The target was a transcription elongation factor from the TACK group of archaea: MGRRRRKKEYRPPPRKLPKIYSCPNCGAQTVVVTINKKEVTAIVKCGTCGIEWRTTLKPYEEKIDVYNRFVDVFMSGELTT

The starting binder was an antibody Fv: VH: EVQLVESGGGLVQPGGSLRLSCAASGFAFRVFAIHWVRQAPGKGLEWVGWITNRNGKTDYADSVKGRFTISADTSKNTAYLQMNSLRAEDTAVYYCARPFFYLDYWGQGTLVTVSS VL: DIQMTQSPSSLSASVGDRVTITCRASQDIDDSLAWYQQKPGKAPKLLIYSADDLESGVPSRFSGSGSGTDFTLTISSLQPEDFATYYCQQNYNGLKTFGQGTKVEIK

Here is the predicted structure of the unmutated complex.
């Protein structure tokens, strides 16, 4: 009775699907995060109420990390263009 | 502390007009949307509409579309509900509320009575 | 449009009873559902968000469950202060649709 160690396995790239998040402002699941790695920027936009945030990326950020910063910035009221 | 205070309710005749105010404090008014929700006496909650103060975009329930207009003055931290062509079925307590994914803060409401 | 149907429309229960209220959506709304409590003459108060997450300051006797189309609010041991009307609200396509409400009366 013991846990088996799992070896690290090659993971094929997942099929890319748009990731859509909930909006803190209108509630709808219509928030899309768009990352531009060349410009080191991201845009977060709600497709329903139109709230939008533009930011520079931090190191190693994925879409969920940018979204979580957006929610924090929204709550604090520091949501700048 | 987050506060929302409605005012401007009262008695009005059918076909009349009334403007409600929602004075907000304790949060970033120019960022957050303001929602209006009403409740007819002895009835359930009915969403009326919202304004997102950042860009001024609005949306309305079908029951009020074309008769009600939501606006805001960010210099006064105040949202408004302009109600025109009022009907008896518009009689209700009107609440304003702040969203954070869900409506987490509500005012205490203001009563509008539409009666001859 | 997404419709929300609550049941029962009213119930009577004794202090200490387990109370269950249901809410059904006309389509799959994932976990995009909140529960509100409203006492007479007062504004609604958020209890549960995202179907099963308890809002800060809400007593642990309140719980939510469900996903998809069927959702439940449970009060594990009814207290006198729980006399109120309870509403669900979906936010799948925005904070627009409330259930019709369930009135809980204390015997």
């Amino acid at each position: 009775m013991g846990r088996r160690r799992r070896k690290k396995e090659y993971r094929p790239p997942p099929r890319k699907l748009p990731k859509i998040y909930s909006c803190p402002n209108c509630g709808a699941q219509t928030v899309v995060v768009t990352i531009n790695k060349k410009e080191v920027t991201a845009i977060v936009k709600c497709g329903t109420c139109g709230i939008e945030w533009r930011t520079t990326l931090k190191p190693y950020e994925e879409k969920i990390d940018v979204y979580n910063r957006f929610v924090d910035v929204f709550m604090s009221g520091e949501l700048t263009t | 502390e987050v506060q929302l205070v409605e005012s401007g309710g009262g008695l009005v005749q059918p076909g009349g007009s009334l403007r409600l105010s929602c004075a907000a404090s304790g949060f970033a008014f120019r960022v957050f949307a303001i929602h209006w929700v009403r409740q007819a006496p002895g009835k359930g909650l009915e969403w009326v509409g919202w304004i997102t103060n950042r860009n001024g975009k609005t949306d309305y329930a079908d029951s009020v579309k074309g008769r009600f207009t939501i606006s805001a003055d960010t210099s006064k931290n105040t949202a408004y509900l302009q109600m025109n062509s009022l009907r008896a079925e518009d009689t209700a307590v009107y609440y304003c509320a702040r969203p954070f994914f869900y409506l987490d803060y509500w005012g205490q409401g203001t009563l509008v009575t539409v009666s001859s | 449009d997404i419709q929300m149907t609550q049941s029962p429309s009213s119930l009577s229960a004794s202090v200490g009873d387990r109370v269950t209220i249901t809410c059904r959506a006309s389509q799959d709304i994932d976990d995009s559902l909140a529960w509100y409590q409203q006492k007479p003459g007062k504004a609604p108060k958020l209890l549960i968000y995202s179907a099963d997450d308890l809002e800060s300051g809400v007593p642990s006797r309140f719980s939510g469950s469900g996903s998809g189309t069927d959702f439940t609010l449970t009060i594990s041991s009814l207290q006198p202060e729980d006399f109120a009307t309870y509403y669900c609200q979906q936010n799948y396509n925005g904070l627009k649709t409330f259930g019709q409400g369930t009135k809980v009366e204390i015997k």

The site combined a loop-and-strand stretch from S22 to Q29, a second from T48 to I51, and a hydrophobic helix face bearing V71, F74 and M75, with G77 and L79 just beyond. The antibody's VH loops reached all three, while VL met the target around C26, G27 and Q29. Binder residues are labelled VH or VL and numbered sequentially along each chain, without an antibody numbering scheme; unlabelled residues belong to the target.

All structures and binding effects here were computed, and none is an experimental measurement. Each variant was built on and compared with the reference, the best design up to that point.

## Variant 1: VH 32 and VL 95

VH F32->E with VL L95->F ranked far worse, and the model could not place the antibody with confidence. VH F32 had rested against F74 and M75, while VL L95 had touched C26 and G27 and made a main-chain hydrogen bond with C26. A carboxylate is a poor partner for a greasy helix face, though the bulkier VL residue may also have contributed.

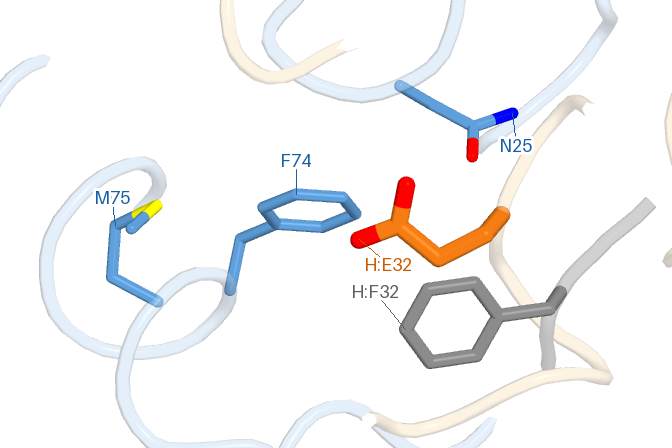
VH F32->E near N25, F74 and M75, with the old side chain in gray, the new one in orange and target residues in blue. These views use one predicted model apiece and draw its polar contacts as dashes; the discussion ignores those that don't recur across predictions.

## Variant 2: VH 99 and VL 95

The modelled interface deteriorated sharply with VH P99->K and VL L95->R, again leaving no reliable pose. The original residues had lain against N25 and against C26 and G27, respectively. Both substitutions brought long, positive side chains to an uncharged loop, where burying them was probably costly.

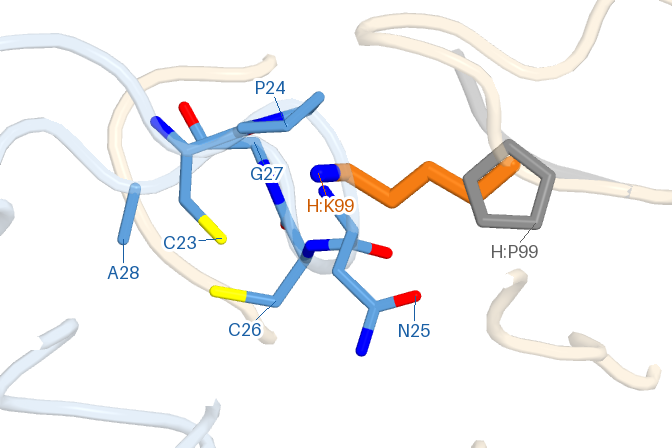
VH P99->K, laid onto the earlier design's pose, beside target residues C23 to A28.

## Variant 3: VH 31 and VH 100

Combining VH V31->T and VH F100->S was predicted to diminish binding greatly. VH V31 had touched F74, G77 and L79, and the VH F100 ring had spanned P24, V71, F74 and M75. No dependable pose emerged, but trading nonpolar surface for hydroxyl groups plausibly left that patch poorly covered.

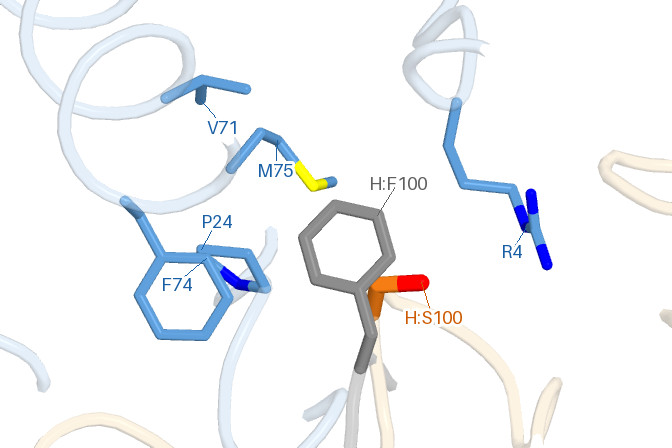
VH F100->S with P24, V71, F74 and M75.

## Variant 4: VH 32 and VH 100

VH F32->M plus VH F100->D ranked far below the reference, with the docking uncertain. Both rings that had shared F74 and M75 were gone. Methionine at least remained hydrophobic, so the short, charged aspartate was the likelier problem, although the pair could not be separated.

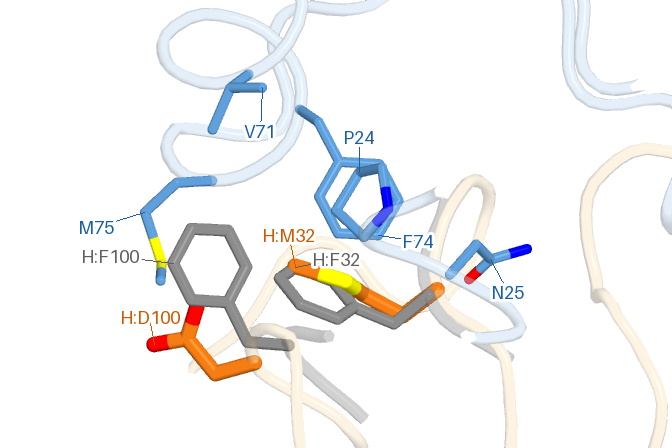
VH F100->D and VH F32->M, laid onto the earlier design's pose, near P24, V71, F74 and M75.

## Variant 5: VH 100

On its own, VH F100->I was expected to reduce affinity, and it too gave no trustworthy pose. Hydrophobicity alone was apparently not enough. A branched isoleucine probably could not bridge from P24 to the helix as the broad, flat ring had. The starting design remained the reference.

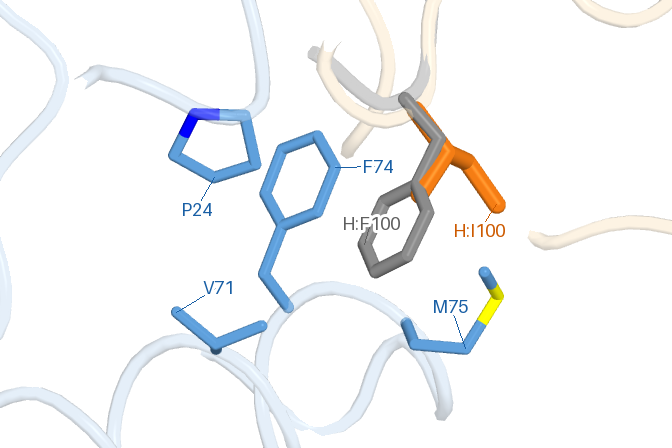
VH F100->I, laid onto the earlier design's pose, with P24, V71, F74 and M75.

## Variant 6: VH 54 and VL 31

With VH R54->Q and VL D31->N, the modelled interface improved. The arginine had leaned on L79 and hydrogen bonded to its backbone. Glutamine kept that bond, added one to the E52 backbone and settled against I51. Elsewhere, VH H35 and VH N55 gained bonds to the backbones of N25 and G50.

A neutral amide can both donate and accept hydrogen bonds, which may suit this exposed main chain. VL 31 had no lasting contact in either form, so its share was unclear. Both substitutions entered the reference.

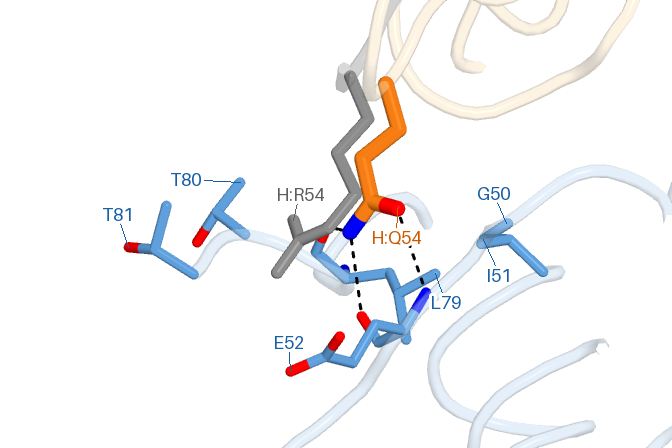
VH R54->Q among G50, I51, E52 and L79.

## Variant 7: VH 31 and VH 54

VH V31->I with the reversal VH Q54->R ranked worse. Isoleucine touched only G77, giving up valine's contacts with F74 and L79, perhaps because it was too large to sit as closely. Arginine returned to L79 and lost I51 and E52. The recently gained bonds from VH H35 and VH N55 disappeared, as did the packing of VL L95 on C26.

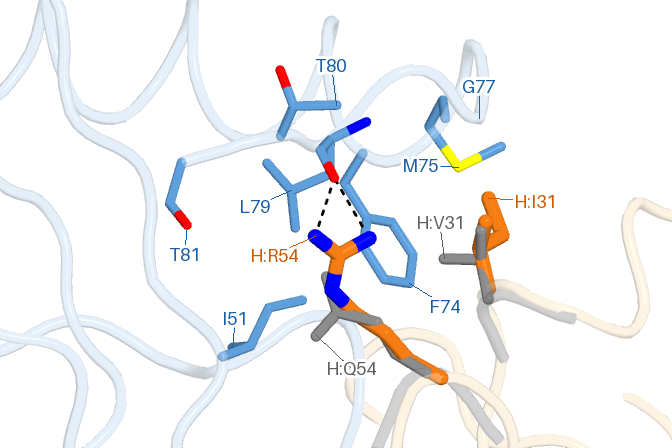
VH V31->I and VH Q54->R near I51, F74, G77 and L79, with the old binder laid onto the new pose.

## Variant 8: VH 52 and VH 54

Pairing VH T52->S with VH Q54->R was expected to reduce affinity substantially. Serine preserved threonine's hydrogen bond to N25. Arginine lay against I51, F74 and L79 and bonded to the L79 backbone, but not to E52. Once more VH H35 and VH N55 lost their bonds to N25 and G50, and VH V31 slipped off L79. The arginine's extra packing may have come at its neighbours' expense.

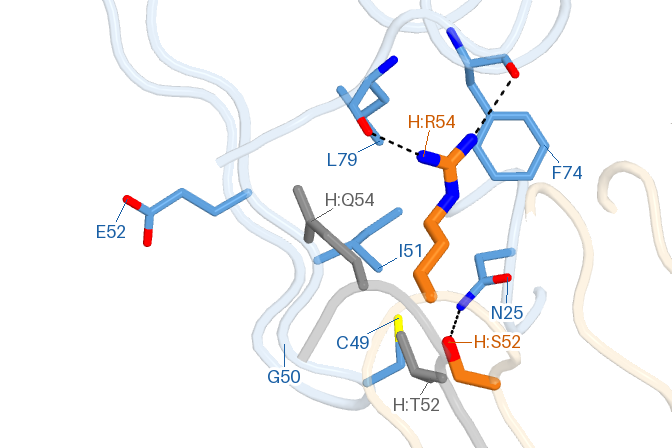
VH Q54->R and VH T52->S with N25, I51, E52, F74 and L79.

## Variant 9: VH 52

VH T52->S alone was predicted to boost binding, and it was carried forward. Both residues hydrogen bonded to N25, so the contacts did not explain the gain; shedding a methyl group may have eased the fit. Since this variant differed from the previous one only at VH 54, it also pinned that loss on the arginine.

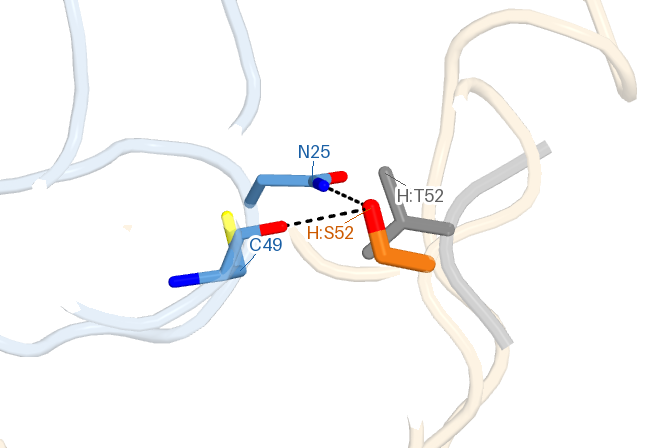
VH T52->S beside N25 and C49.

## Variant 10: VH 99 and VH 100

VH P99->I and VH F100->G together made the modelled interface deteriorate severely. Isoleucine still touched N25, as proline had, but glycine only grazed P24 and M75. The antibody shifted, and VH A33 and VH H35 lost their hold on N25, although VL D30 found a hydrogen bond to Q29. Removing the ring probably left a gap, and swapping proline out while adding glycine may have loosened CDR-H3.

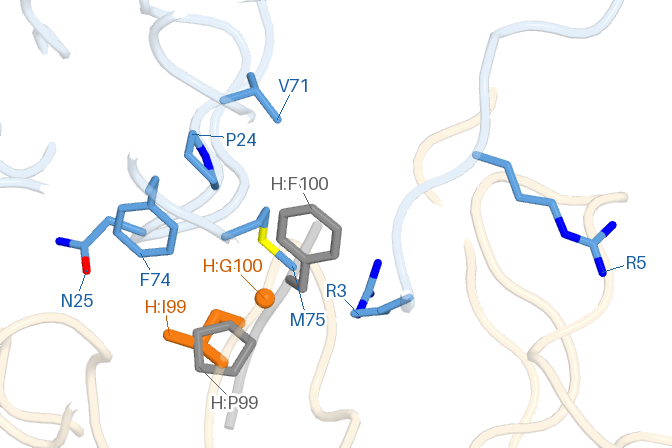
VH F100->G and VH P99->I near P24, N25, V71, F74 and M75.

## Variant 11: VH 100 and VL 94

The variant carrying VH F100->P and VL G94->I ranked worse. Proline kept P24 and M75 but did not reach V71 or F74. Isoleucine packed against C26, which glycine had only brushed. In the altered pose, VH W50 gained N25 and VH Q54 gained F74, while VH A28 left G77, VH V31 left L79 and VH A33 lost its bond to N25. The new contacts seemingly could not make up for the poorer coverage of the helix.

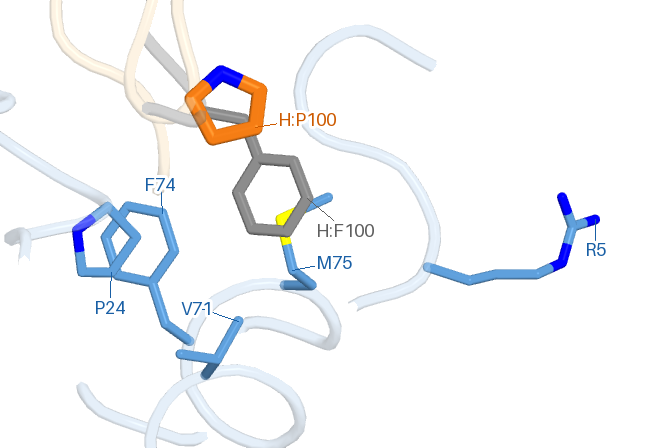
VH F100->P with P24, V71, F74 and M75.

## Variant 12: VH 104 and VL 53

A large drop in binding was predicted for VH D104->Y with VL D53->W. Neither position held a steady target contact before or after. Yet the pose moved, VH W50 came off C26, and the bonds from VH H35 to N25 and VH N55 to G50 broke. The effect was presumably indirect, since an aspartate at the base of CDR-H3 often helps shape that loop.

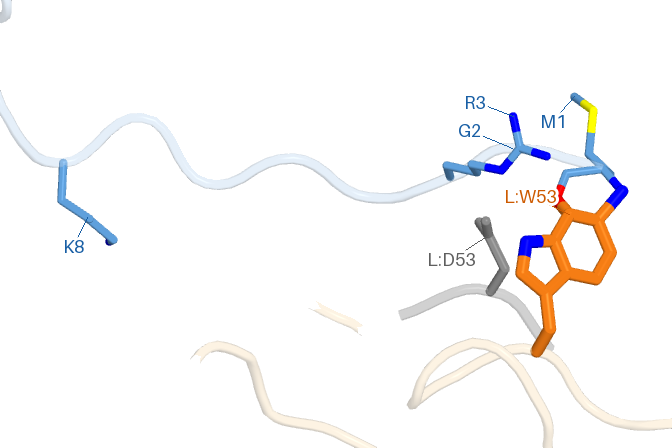
VL D53->W with M1, G2, R3 and K8.

## Variant 13: VH 104 and VL 53

VH D104->N with VL D53->Y ranked about level with the reference and was not kept. The pose shifted, but asparagine only skimmed E9 and tyrosine made no persistent contact. Neither negative charge seemed essential, which suggested that bulk had been the trouble in the previous variant.

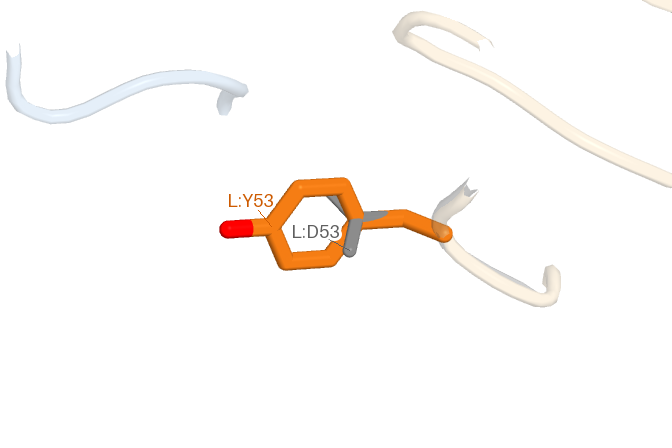
VL D53->Y, with the old binder laid onto the new pose and no target residue close enough to be drawn.

## Variant 14: VH 104 and VL 49

Introducing VH D104->Y and VL Y49->A was expected to reduce affinity markedly. VL Y49, a framework residue, had hydrogen bonded to the R3 backbone and lain against R4 in the target's basic N-terminal segment. Alanine did neither, and the pose changed. VH Y104 again made no steady contact, but its presence in two heavy losses made it a suspect.

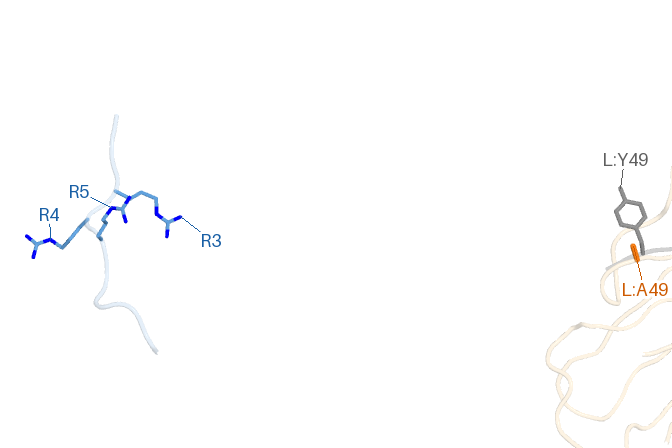
VL Y49->A beside R3, R4 and R5.

## Variant 15: VH 99 and VL 49

VH P99->M with VL Y49->I ranked better, and both substitutions joined the reference. Methionine packed on C26, whereas proline had touched N25. Isoleucine gave up the contacts with R3 and R4, so these were apparently dispensable. As the antibody resettled, VH V31 exchanged G77 and L79 for M75, VH A28 left G77, and VH Q54 gained N25 and F74.

A flexible, uncharged side chain may suit the cysteine loop in a way that lysine did not. Neither substitution was tested alone, however.

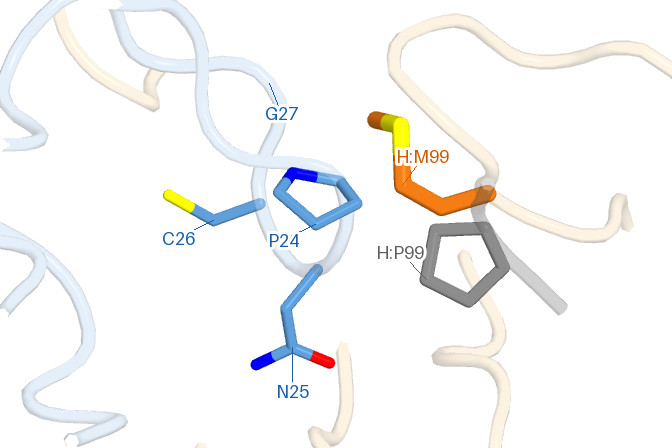
VH P99->M with P24, N25, C26 and G27.

## Variant 16: VH 54 and VH 99

The modelled interface deteriorated when VH Q54->I was combined with the reversal VH M99->P. Isoleucine kept I51 and picked up L79 but lost N25 and F74, while proline traded C26 for N25. The pose shifted, returning VH V31 from M75 to G77 and L79, and VH F32 to M75. VH W50 lost its packing on C26, and VL D30 its packing on Q29. This was consistent with a benefit from methionine, from glutamine or from both.

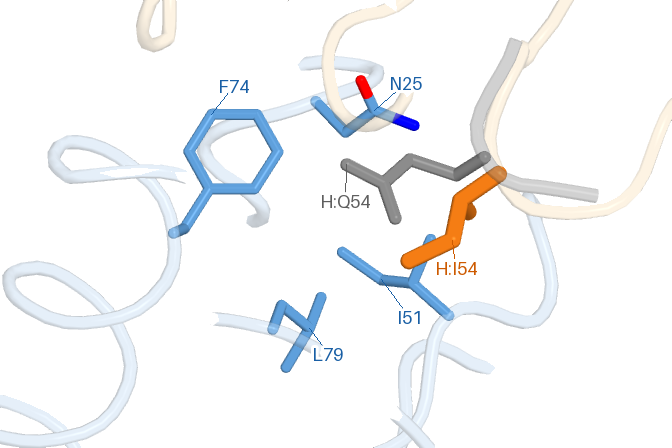
VH Q54->I among N25, I51, F74 and L79.

## Variant 17: VH 100

By itself, VH F100->G was predicted to diminish binding drastically. The ring's contacts with P24, V71, F74 and M75 shrank to a faint touch on P24. VH F32 and VH F101 both picked up M75, evidently without compensating, and VH Q54 lost N25. With no second substitution involved, this was the clearest sign that the ring anchored the modelled interface.

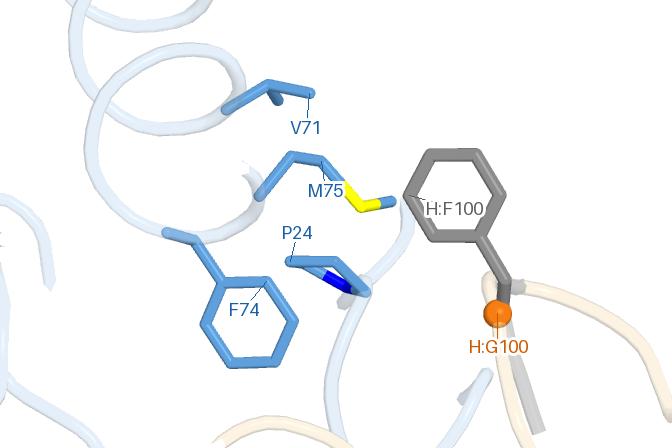
VH F100->G with P24, V71, F74 and M75.

## Variant 18: VL 92

VL Y92->H left predicted binding essentially unchanged, and the reference stood. Histidine retained the packing and main-chain hydrogen bond with Q29 and added a side-chain bond, while VL N31 also bonded to Q29. Such bonds may bring little net gain when they merely replace bonds to water.

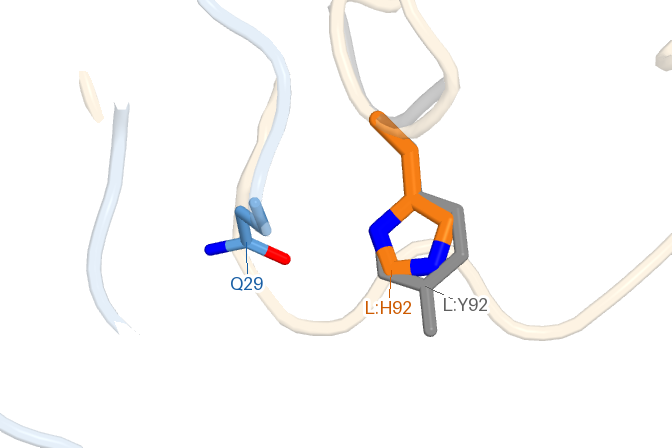
VL Y92->H beside Q29, with the old binder laid onto the new pose.

## The final design

The best design was variant 15: VH: EVQLVESGGGLVQPGGSLRLSCAASGFAFRVFAIHWVRQAPGKGLEWVGWISNQNGKTDYADSVKGRFTISADTSKNTAYLQMNSLRAEDTAVYYCARMFFYLDYWGQGTLVTVSS VL: DIQMTQSPSSLSASVGDRVTITCRASQDIDNSLAWYQQKPGKAPKLLIISADDLESGVPSRFSGSGSGTDFTLTISSLQPEDFATYYCQQNYNGLKTFGQGTKVEIK

It carried VH T52->S, R54->Q and P99->M, along with VL D31->N and Y49->I. It ranked far better than the start, and its interface was predicted with confidence.

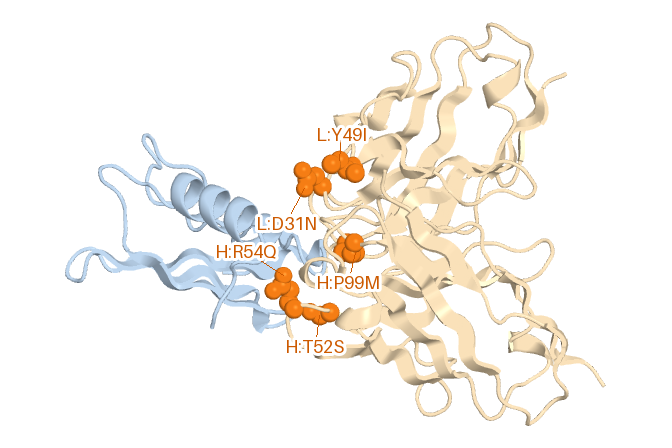
The whole final complex, with the target in pale blue, the binder in pale orange and the side chains that differ from the start as orange spheres.

## What this target wants

Above all, the predictions favored a large aromatic side chain at VH 100, bridging P24 to V71, F74 and M75. Every variant that replaced this phenylalanine ranked worse. Around it, hydrophobic VH V31 and VH F32 covered the helix, and VH F101, which was never varied, lay along S22 to P24 and V71 with a main-chain bond to P24.

Near the cysteine loops, the predictions favored uncharged side chains: a small hydroxyl at VH 52 to bond with N25, glutamine over arginine at VH 54 and, less certainly, methionine at VH 99 against C26. VH W50, N55 and K57 held the region around C49. On the other chain, VL K96 bonded to the C26 backbone, and VL D30 and Y92 held Q29, with histidine doing about as well at VL 92.

The predictions argued against shrinking VH 100 and against arginine at VH 54. On the weaker evidence of paired substitutions, they also discouraged polar or charged residues facing the hydrophobic helix, positive charges at VH 99 and VL 95, and tyrosine at VH 104.